# A helical minibinder against a gammaproteobacterial orphan protein

The target is an orphan protein from Gammaproteobacteria, or possibly one domain of it.

Target sequence: MNASQPLPDHQKLTVTYRVEPGCLGPQGIDYVDAFCAFAQEQVVDLDADFIHWNIIPRSNKTLAEMEYRVAKKQLTHDKADKYLQVFGKSLDEFEDHIMGESVALIERFFNR

Its site centers on a loop running from Val70 to Thr76 and the following helix, which presents Lys79, Lys82, Tyr83, Val86 and Phe87. Leu7, His10 and Gln11 lie alongside.

The starting binder has 67 residues: MPSLKELAKIIMKKLKELLKKLQKKKNKSKKEKIAIIMIEAIIEDYEKEPDAKELAKSWFNLMRFIN

This is the structural model for those sequences.
């Protein structure tokens, strides 16, 4: 009997989370690159059997904070929800959880 | 010589046929469920904003994903 195995990388959901510098305080622009590198390290194993995390600064306010891709195809919110449902997750709960994690990561980053 | 527009028509027809075939399967693997999601996204994007080059790239990536 085979244990659960991670998906091949090209089948994984790439979740891009764009961090708004202002979320890091009035001097956030000075910290956002370092924070994203820190956060990337902290979440590398989170749901890693089907998710590839990409945590980057939000360079332009026209870019969405959350973006979802599979095999280089960008997914709408509805399709990302369907993807997550394959793994027993809902997109709304997933995004709510990410928001809570981001607050905790910010606190940890500045107290590290 | 098929034009890019004629290639797009062929690809769209094949995508819709593949979608119907996969949707009819009773026991779908995770890979097959993800393929359905990809196919739906490709069809919807093309119907909203036709771009034959983008469709051809999407088809190529889908074929590599499936095979």
């Amino acid at each position: 009997m085979n244990a659960s195995q991670p998906l091949p990388d090209h089948q994984k959901l790439t979740v891009t989370y764009r961090v708004e510098p202002g979320c890091l305080g009035p001097q956030g622009i000075d910290y956002v690159d370092a924070f994203c590198a820190f956060a990337q390290e902290q979440v590398v194993d989170l749901d890693a059997d089907f998710i590839h995390w990409n945590i980057i600064p939000r360079s332009n306010k026209t870019l969405a904070e959350m973006e979802y891709r599979v095999a280089k195809k960008q997914l709408t919110h509805d399709k990302a929800d369907k993807y997550l449902q394959v793994f027993g997750k809902s997109l709304d709960e997933f995004e709510d959880h990410i928001m809570g994690e981001s607050v905790a990561l910010i606190e940890r980053f500045f107290n590290r | 010589m098929p034009s890019l527009k004629e290639l797009a028509k062929i690809i769209m027809k094949k995508l819709k046929e593949l979608l119907k075939k996969l949707q009819k399967k009773k026991n779908k693997s995770k890979k097959e469920k993800i393929a359905i999601i990809m196919i739906e996204a490709i069809i919807e994007d093309y119907e909203k904003e036709p771009d034959a080059k983008e469709l051809a790239k999407s088809w190529f990536n889908l074929m590599r994903f499936i095979n």

Its second helix lays Ile34 against target Tyr83 and Ile37 against target Leu75, Lys79, Lys82 and Tyr83. Binder Glu40, Glu44 and Asp45 form salt bridges with target Lys82, Lys79 and Lys73, respectively. From the third helix, Phe65 meets target His10 and Gln11.

All structures and binding effects here are a model's predictions, not measurements. Each variant is made from the best design so far, the incumbent, and compared with it.

## The second helix and its surroundings

With histidine in place of Asp45, predicted affinity is compromised. His45 still lies against target Lys73 but cannot supply the salt bridge. Binder Glu54 and Ser58 pick up polar contacts with that lysine, apparently without making up the loss.

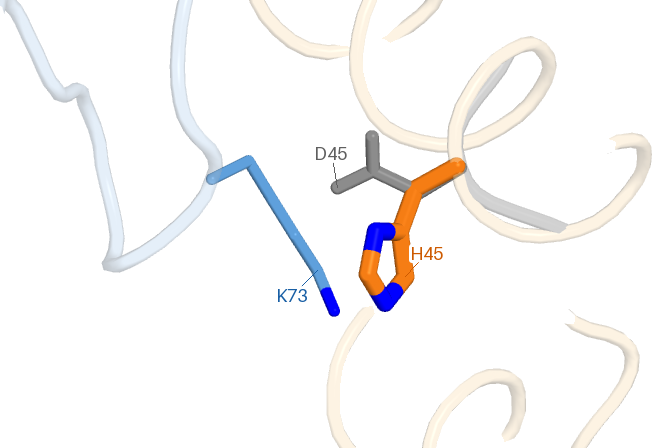
Histidine in place of Asp45 beside target Lys73, with the old side chain gray, the new one orange and target residues blue. The close-ups each come from a single predicted structure, whose polar contacts are dashed; some don't hold up in repeat predictions, and the text doesn't count them.

With leucine in place of Ile37, binding probably deteriorates sharply. The isoleucine sits between target Leu75, Tyr83 and the stems of Lys79 and Lys82, whereas the variant cannot be placed reliably at all. Leucine is the same size but branches farther from the backbone, so I suspect shape matters here.

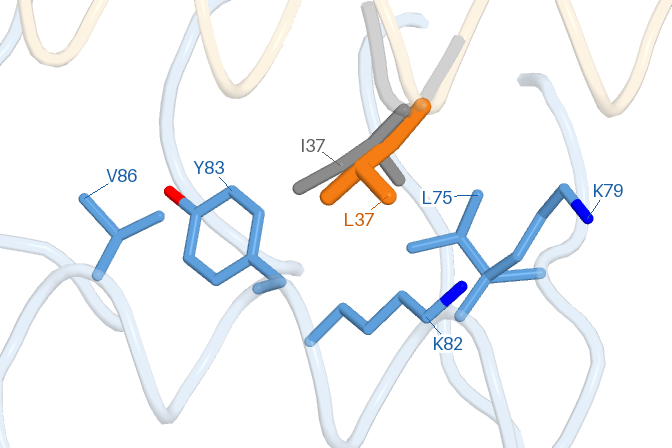
Leucine in place of Ile37, with target Leu75, Lys79, Lys82, Tyr83 and Val86.

From what the model says, histidine in place of Arg64 likely enhances binding, and this variant becomes the incumbent. Neither third-helix side chain keeps a consistent hold on the target, so contacts do not explain the gain. Shedding positive charge near a lysine-rich site is one possibility.

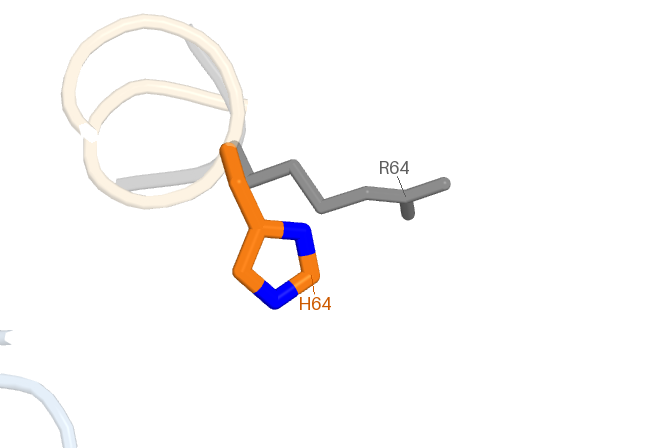
Histidine in place of Arg64, with no target residue close enough to draw.

I read glutamine in place of Ile37 as a large predicted loss. The contacts with target Lys79, Lys82 and Tyr83 disappear, and the binder docks differently. A flexible, polar side chain presumably cannot reproduce isoleucine's compact hydrophobic fit.

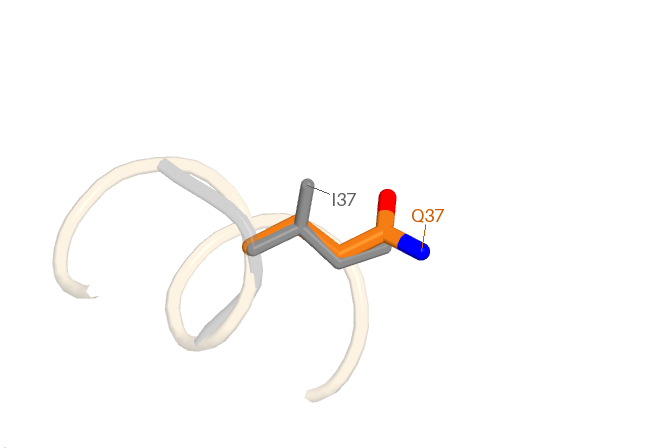
Glutamine in place of Ile37, with no target residue near enough to show.

In terms of modelled binding, tryptophan in place of Ala41 is neither a gain nor a loss, so alanine stays. Where the methyl group meets only target Lys79, the indole also reaches Val70, Leu75 and Tyr83. However, binder Glu44 loses its salt bridge to target Lys79, and Ile42 leaves target Lys73. The extra packing seems to be paid for by its neighbors.

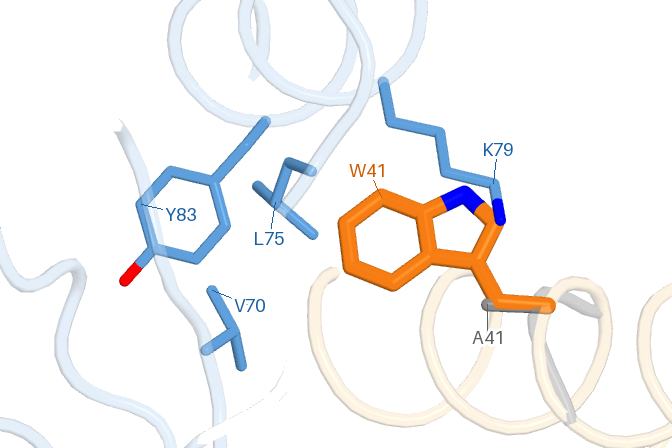
Tryptophan in place of Ala41, with target Val70, Leu75, Lys79 and Tyr83.

Applied together, tyrosine in place of Lys30, valine in place of Ile34, tyrosine in place of Glu40 and glutamine in place of Phe65 are predicted to be very detrimental. Tyr30 and Val34 touch more target residues than their predecessors. But Tyr40 gives up the salt bridge to target Lys82, and Gln65 hydrogen-bonds to target His10 while losing Gln11. No one mutation can be singled out.

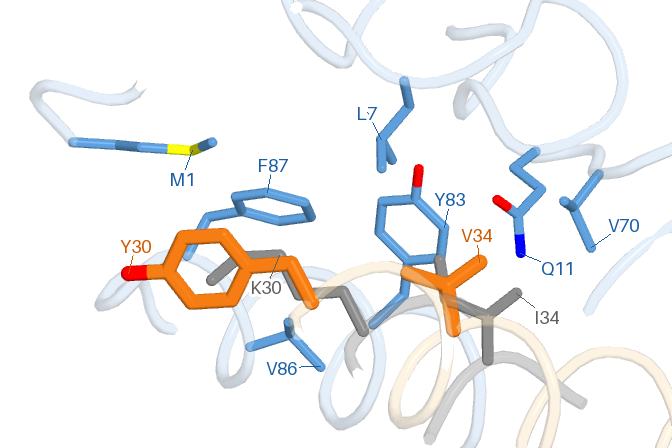
Valine in place of Ile34 and tyrosine in place of Lys30, with target residues including Gln11, Tyr83, Val86 and Phe87.

## The Lys73 loop and its flanks

Predicted affinity improves with glutamine in place of Asn61, which is carried forward. The asparagine only grazes target Ala71 and Lys72, while glutamine, a methylene longer, rests against Lys72 and Lys73. Binder Met38 and Ser58 also engage target Lys73, the serine by a hydrogen bond, and His64 now meets target His10. The added reach appears to seat the third helix against the loop.

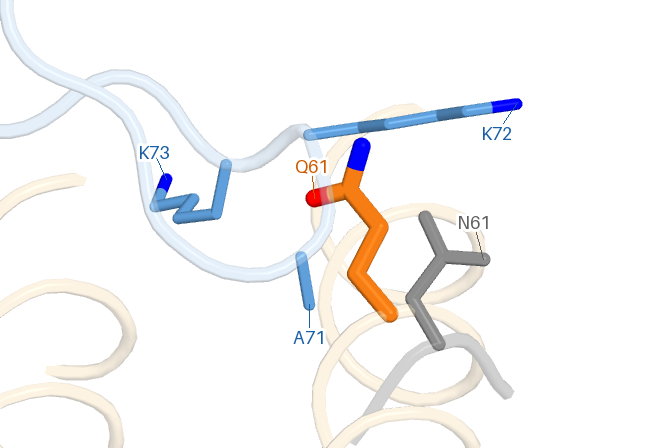
Glutamine in place of Asn61, with target Ala71, Lys72 and Lys73.

For the variant with tyrosine in place of Lys30, leucine in place of Lys33, phenylalanine in place of Ile34 and aspartate in place of Asn67, binding probably falls off steeply. The first three positions normally cover target Tyr83, Val86 and Phe87, and Asn67 skims target His10. No dependable complex emerges. The new rings may crowd the surface, but these mutations cannot be separated.

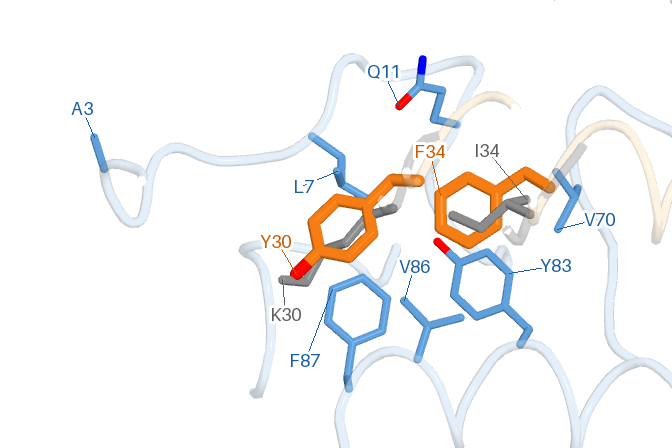
Phenylalanine in place of Ile34 and tyrosine in place of Lys30, with target residues including Leu7, Tyr83, Val86 and Phe87.

The model suggests that aspartate in place of Ser58 diminishes binding. The hydrogen bond to target Lys73 becomes a salt bridge, which sounds attractive. Yet binder Met38 and Gln61 lose that lysine, and Phe65 loses a backbone hydrogen bond to target Gln11. In this setting, the charge pair may cost more than it returns.

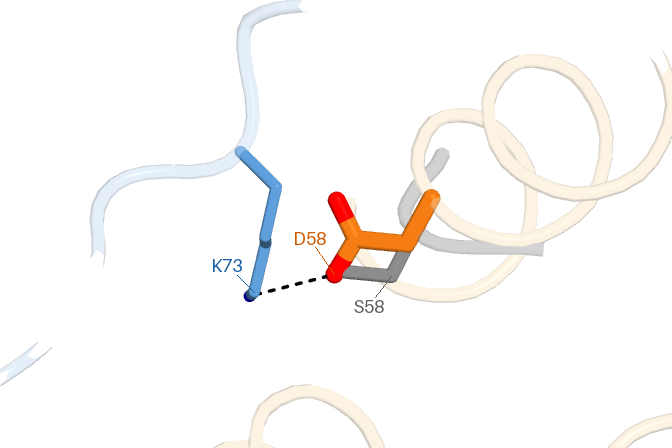
Aspartate in place of Ser58, beside target Lys73.

Serine in place of Asp45 looks to me like a large loss for predicted binding. Short and neutral, it hardly reaches target Lys73, and binder Met38 and Gln61 lose the lysine too. The carboxylate may hold Lys73 where the others can meet it.

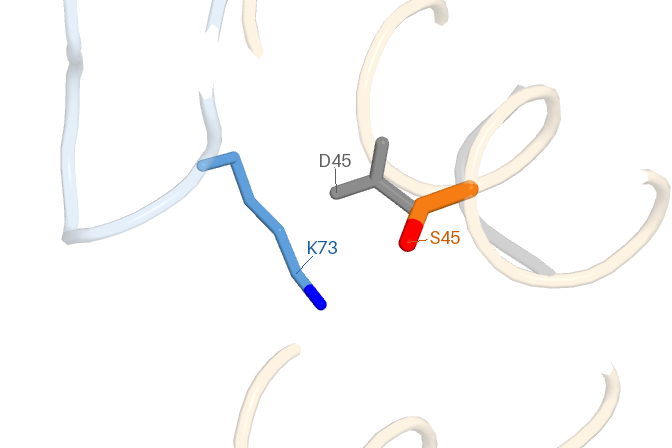
Serine in place of Asp45, near target Lys73.

Isoleucine in place of Lys30, glutamate in place of Lys33, valine in place of Ala41 and histidine in place of Glu44 are together a long step backward in computed binding. Ile30 keeps target Val86 but not Phe87, Glu33 stays on Val86, and Val41 adds target Lys73. His44 abandons the salt bridge to target Lys79, although binder Glu40 takes it up. The cause remains unresolved.

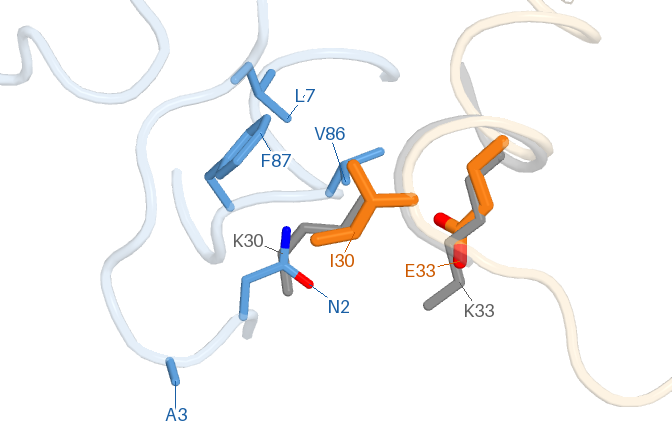
Isoleucine in place of Lys30 and glutamate in place of Lys33, with target residues including Leu7, Val86 and Phe87.

Combining valine in place of Ile37, leucine in place of Ile42, methionine in place of Glu44 and tryptophan in place of Phe65 is predicted to harm binding severely. Val37 trades target Lys79 for Leu75, and Leu42 drifts from target Lys73. Met44 exchanges its salt bridge for contact with target Thr76, while Trp65 loses the backbone hydrogen bonds to target His10 and Gln11. Any of these could contribute.

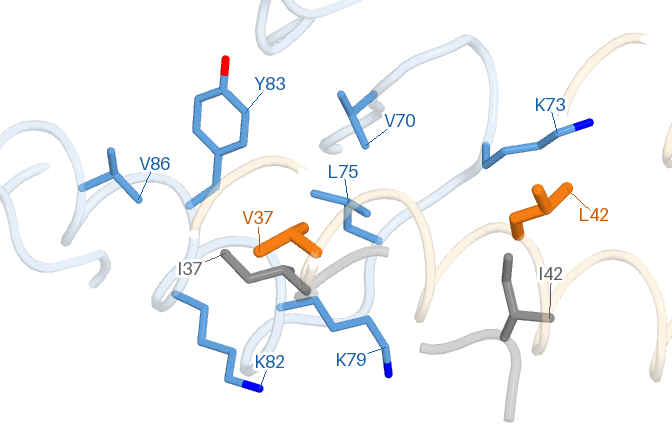
Valine in place of Ile37 and leucine in place of Ile42, with target residues including Lys73, Leu75, Lys79 and Tyr83.

Expected affinity is badly compromised by methionine in place of Ile42. The isoleucine supports target Lys73, but methionine only brushes it, and binder Met38, Ser58 and Gln61 all let go. A stiff, branched side chain probably makes a better shelf for the lysine's aliphatic stem.

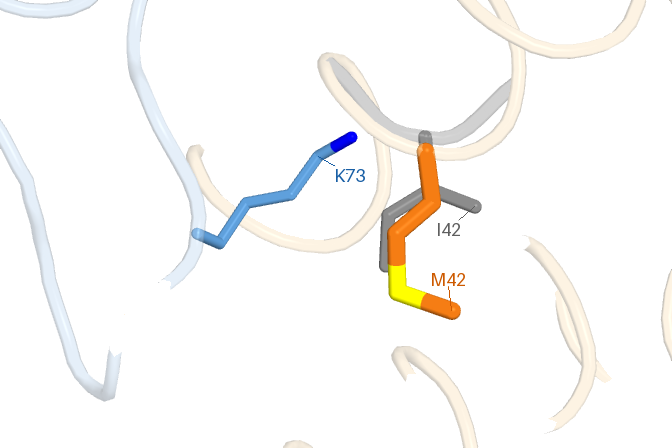
Methionine in place of Ile42, near target Lys73.

With tryptophan in place of Asp45, binding probably deteriorates greatly. The ring touches target Lys73, but the salt bridge is gone, and binder Lys30 and Lys31 lose target Phe87 and Gln11, respectively. Histidine, serine and tryptophan differ widely in size, so the missing negative charge is the likeliest common cause.

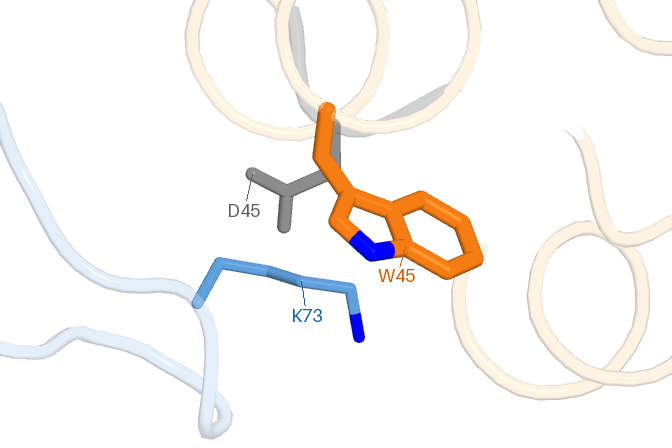
Tryptophan in place of Asp45, beside target Lys73.

## The third helix and the length of the second

According to the model, tyrosine in place of Phe65 weakens binding considerably. The ring lies against target His10 and Gln11, but the backbone hydrogen bonds to them are lost, as is contact with target Val70. I infer that the added hydroxyl is hard to accommodate and shifts the ring.

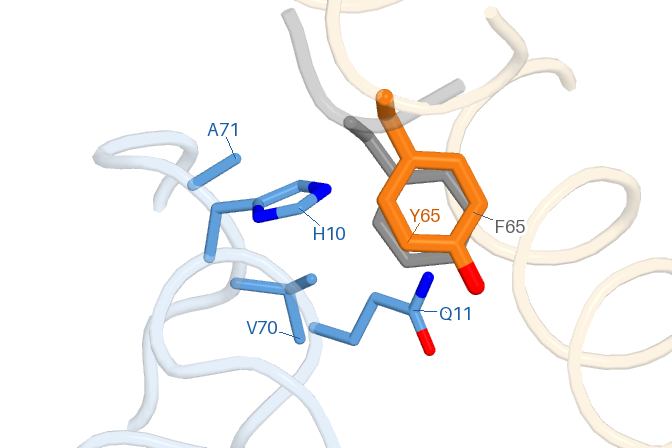
Tyrosine in place of Phe65, with target His10, Gln11, Val70 and Ala71.

I take valine in place of Ile42 as a predicted loss. It still contacts target Lys73, although binder Ser58 and Gln61 no longer do, and His64 leaves target His10. The penalty is milder than methionine's, suggesting that branching near the backbone helps but isoleucine's extra carbon matters too.

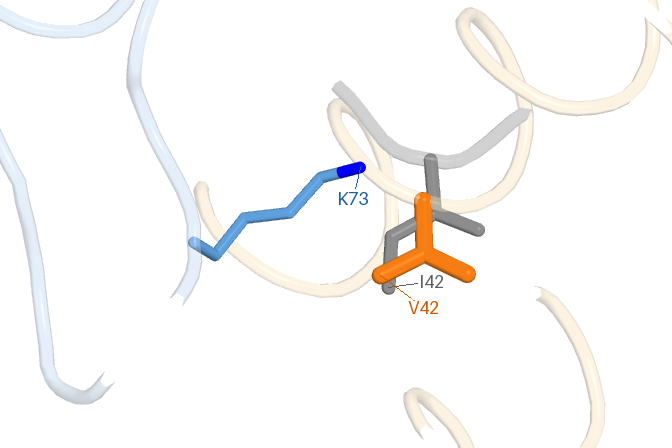
Valine in place of Ile42, beside target Lys73.

For modelled binding, histidine in place of Lys30, asparagine in place of Lys31, valine in place of Ile37 and glutamate in place of His64 together fall far behind the incumbent. His30 retains target Val86 and Phe87, but Val37 loses target Tyr83. Asn31 and Glu64 scarcely reach target Gln11 and His10, respectively. Packing thins in several places, so the blame cannot be assigned.

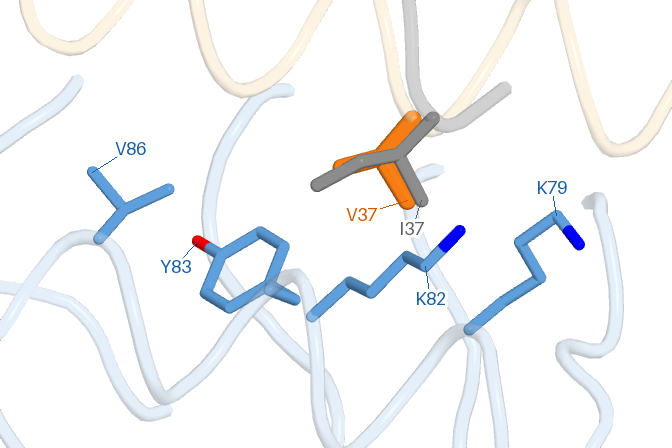
Valine in place of Ile37, with target Lys79, Lys82, Tyr83 and Val86.

In this binder, glutamate in place of Gln61 is predicted to be strongly detrimental. It forms a salt bridge with target Lys72 but leaves Lys73, as do binder Met38 and Ser58. Since the two side chains are nearly the same shape, the charge presumably draws this one toward Lys72 at its neighbor's expense.

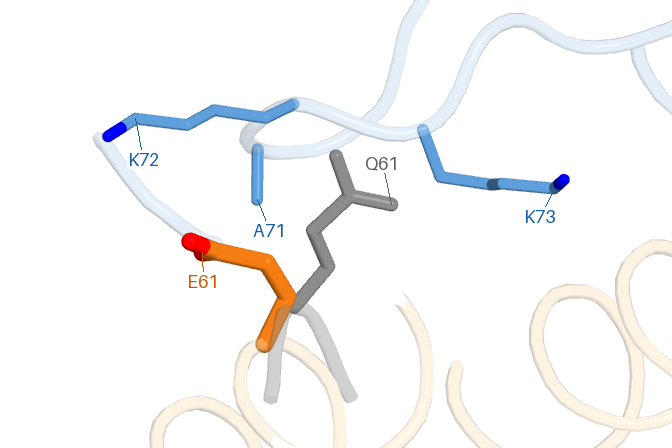
Glutamate in place of Gln61, with target Ala71, Lys72 and Lys73.

Predicted affinity improves with valine in place of Lys30, isoleucine in place of Met38, valine in place of Leu55 and aspartate in place of Ser58, and the whole set is kept. Val30 meets target Leu7 and Val86, giving up Phe87, a sensible setting for a hydrophobic side chain. Ile38 keeps target Val70 but leaves Lys73, which Asp58 engages in a salt bridge. Position 55 stays out of steady contact. Asp58 alone was unfavorable, so its companions either outweigh it or change its setting; none can be credited individually.

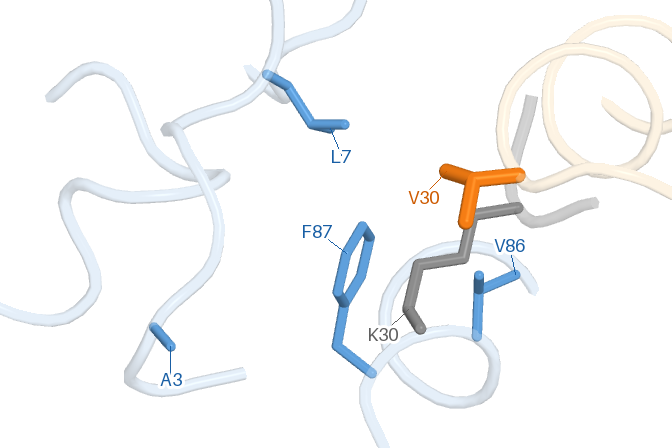
Valine in place of Lys30, with target Ala3, Leu7, Val86 and Phe87.

## The whole interface

That variant is the best overall, predicted to bind far better than the starting design and with a confidently modelled interface. It carries Val30, Ile38, Val55, Asp58, Gln61 and His64.

Final sequence: MPSLKELAKIIMKKLKELLKKLQKKKNKSVKEKIAIIIIEAIIEDYEKEPDAKEVAKDWFQLMHFIN

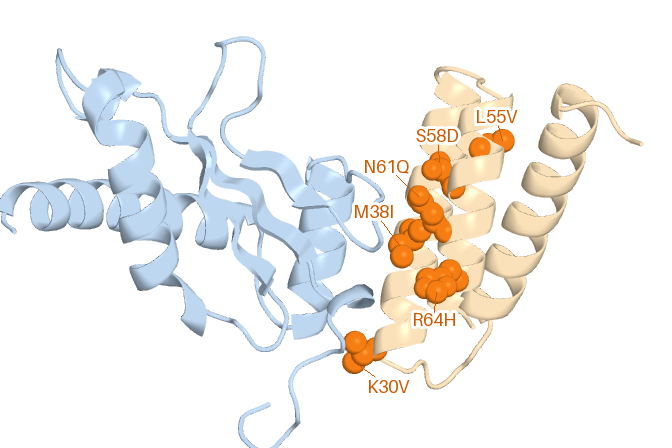
The final complex, with the target pale blue, the binder pale orange and side chains that differ from the start as orange spheres.

The predictions favor isoleucine at binder position 37, fitted among target Leu75, Lys79, Lys82 and Tyr83. Around target Lys73, they favor a carboxylate at 45 and isoleucine at 42. Position 61 does best with neutral glutamine against target Lys72, and position 65 with phenylalanine beside target His10 and Gln11. Histidine is preferred to arginine at 64, for unclear reasons.

The evidence is less direct for keeping Ile34 on target Tyr83 and the acids at 40 and 44 opposite target Lys82 and Lys79. Val30, Ile38, Val55 and Asp58 are supported only as a group, and extra bulk at 41 brings no predicted benefit.

The changes to avoid are removing the charge at 45, reshaping either isoleucine at 37 or 42, and adding a hydroxyl at 65. Nor does every lysine reward another acid: in these models, a new salt bridge can accompany weaker binding when the surrounding contacts with target Lys73 come apart.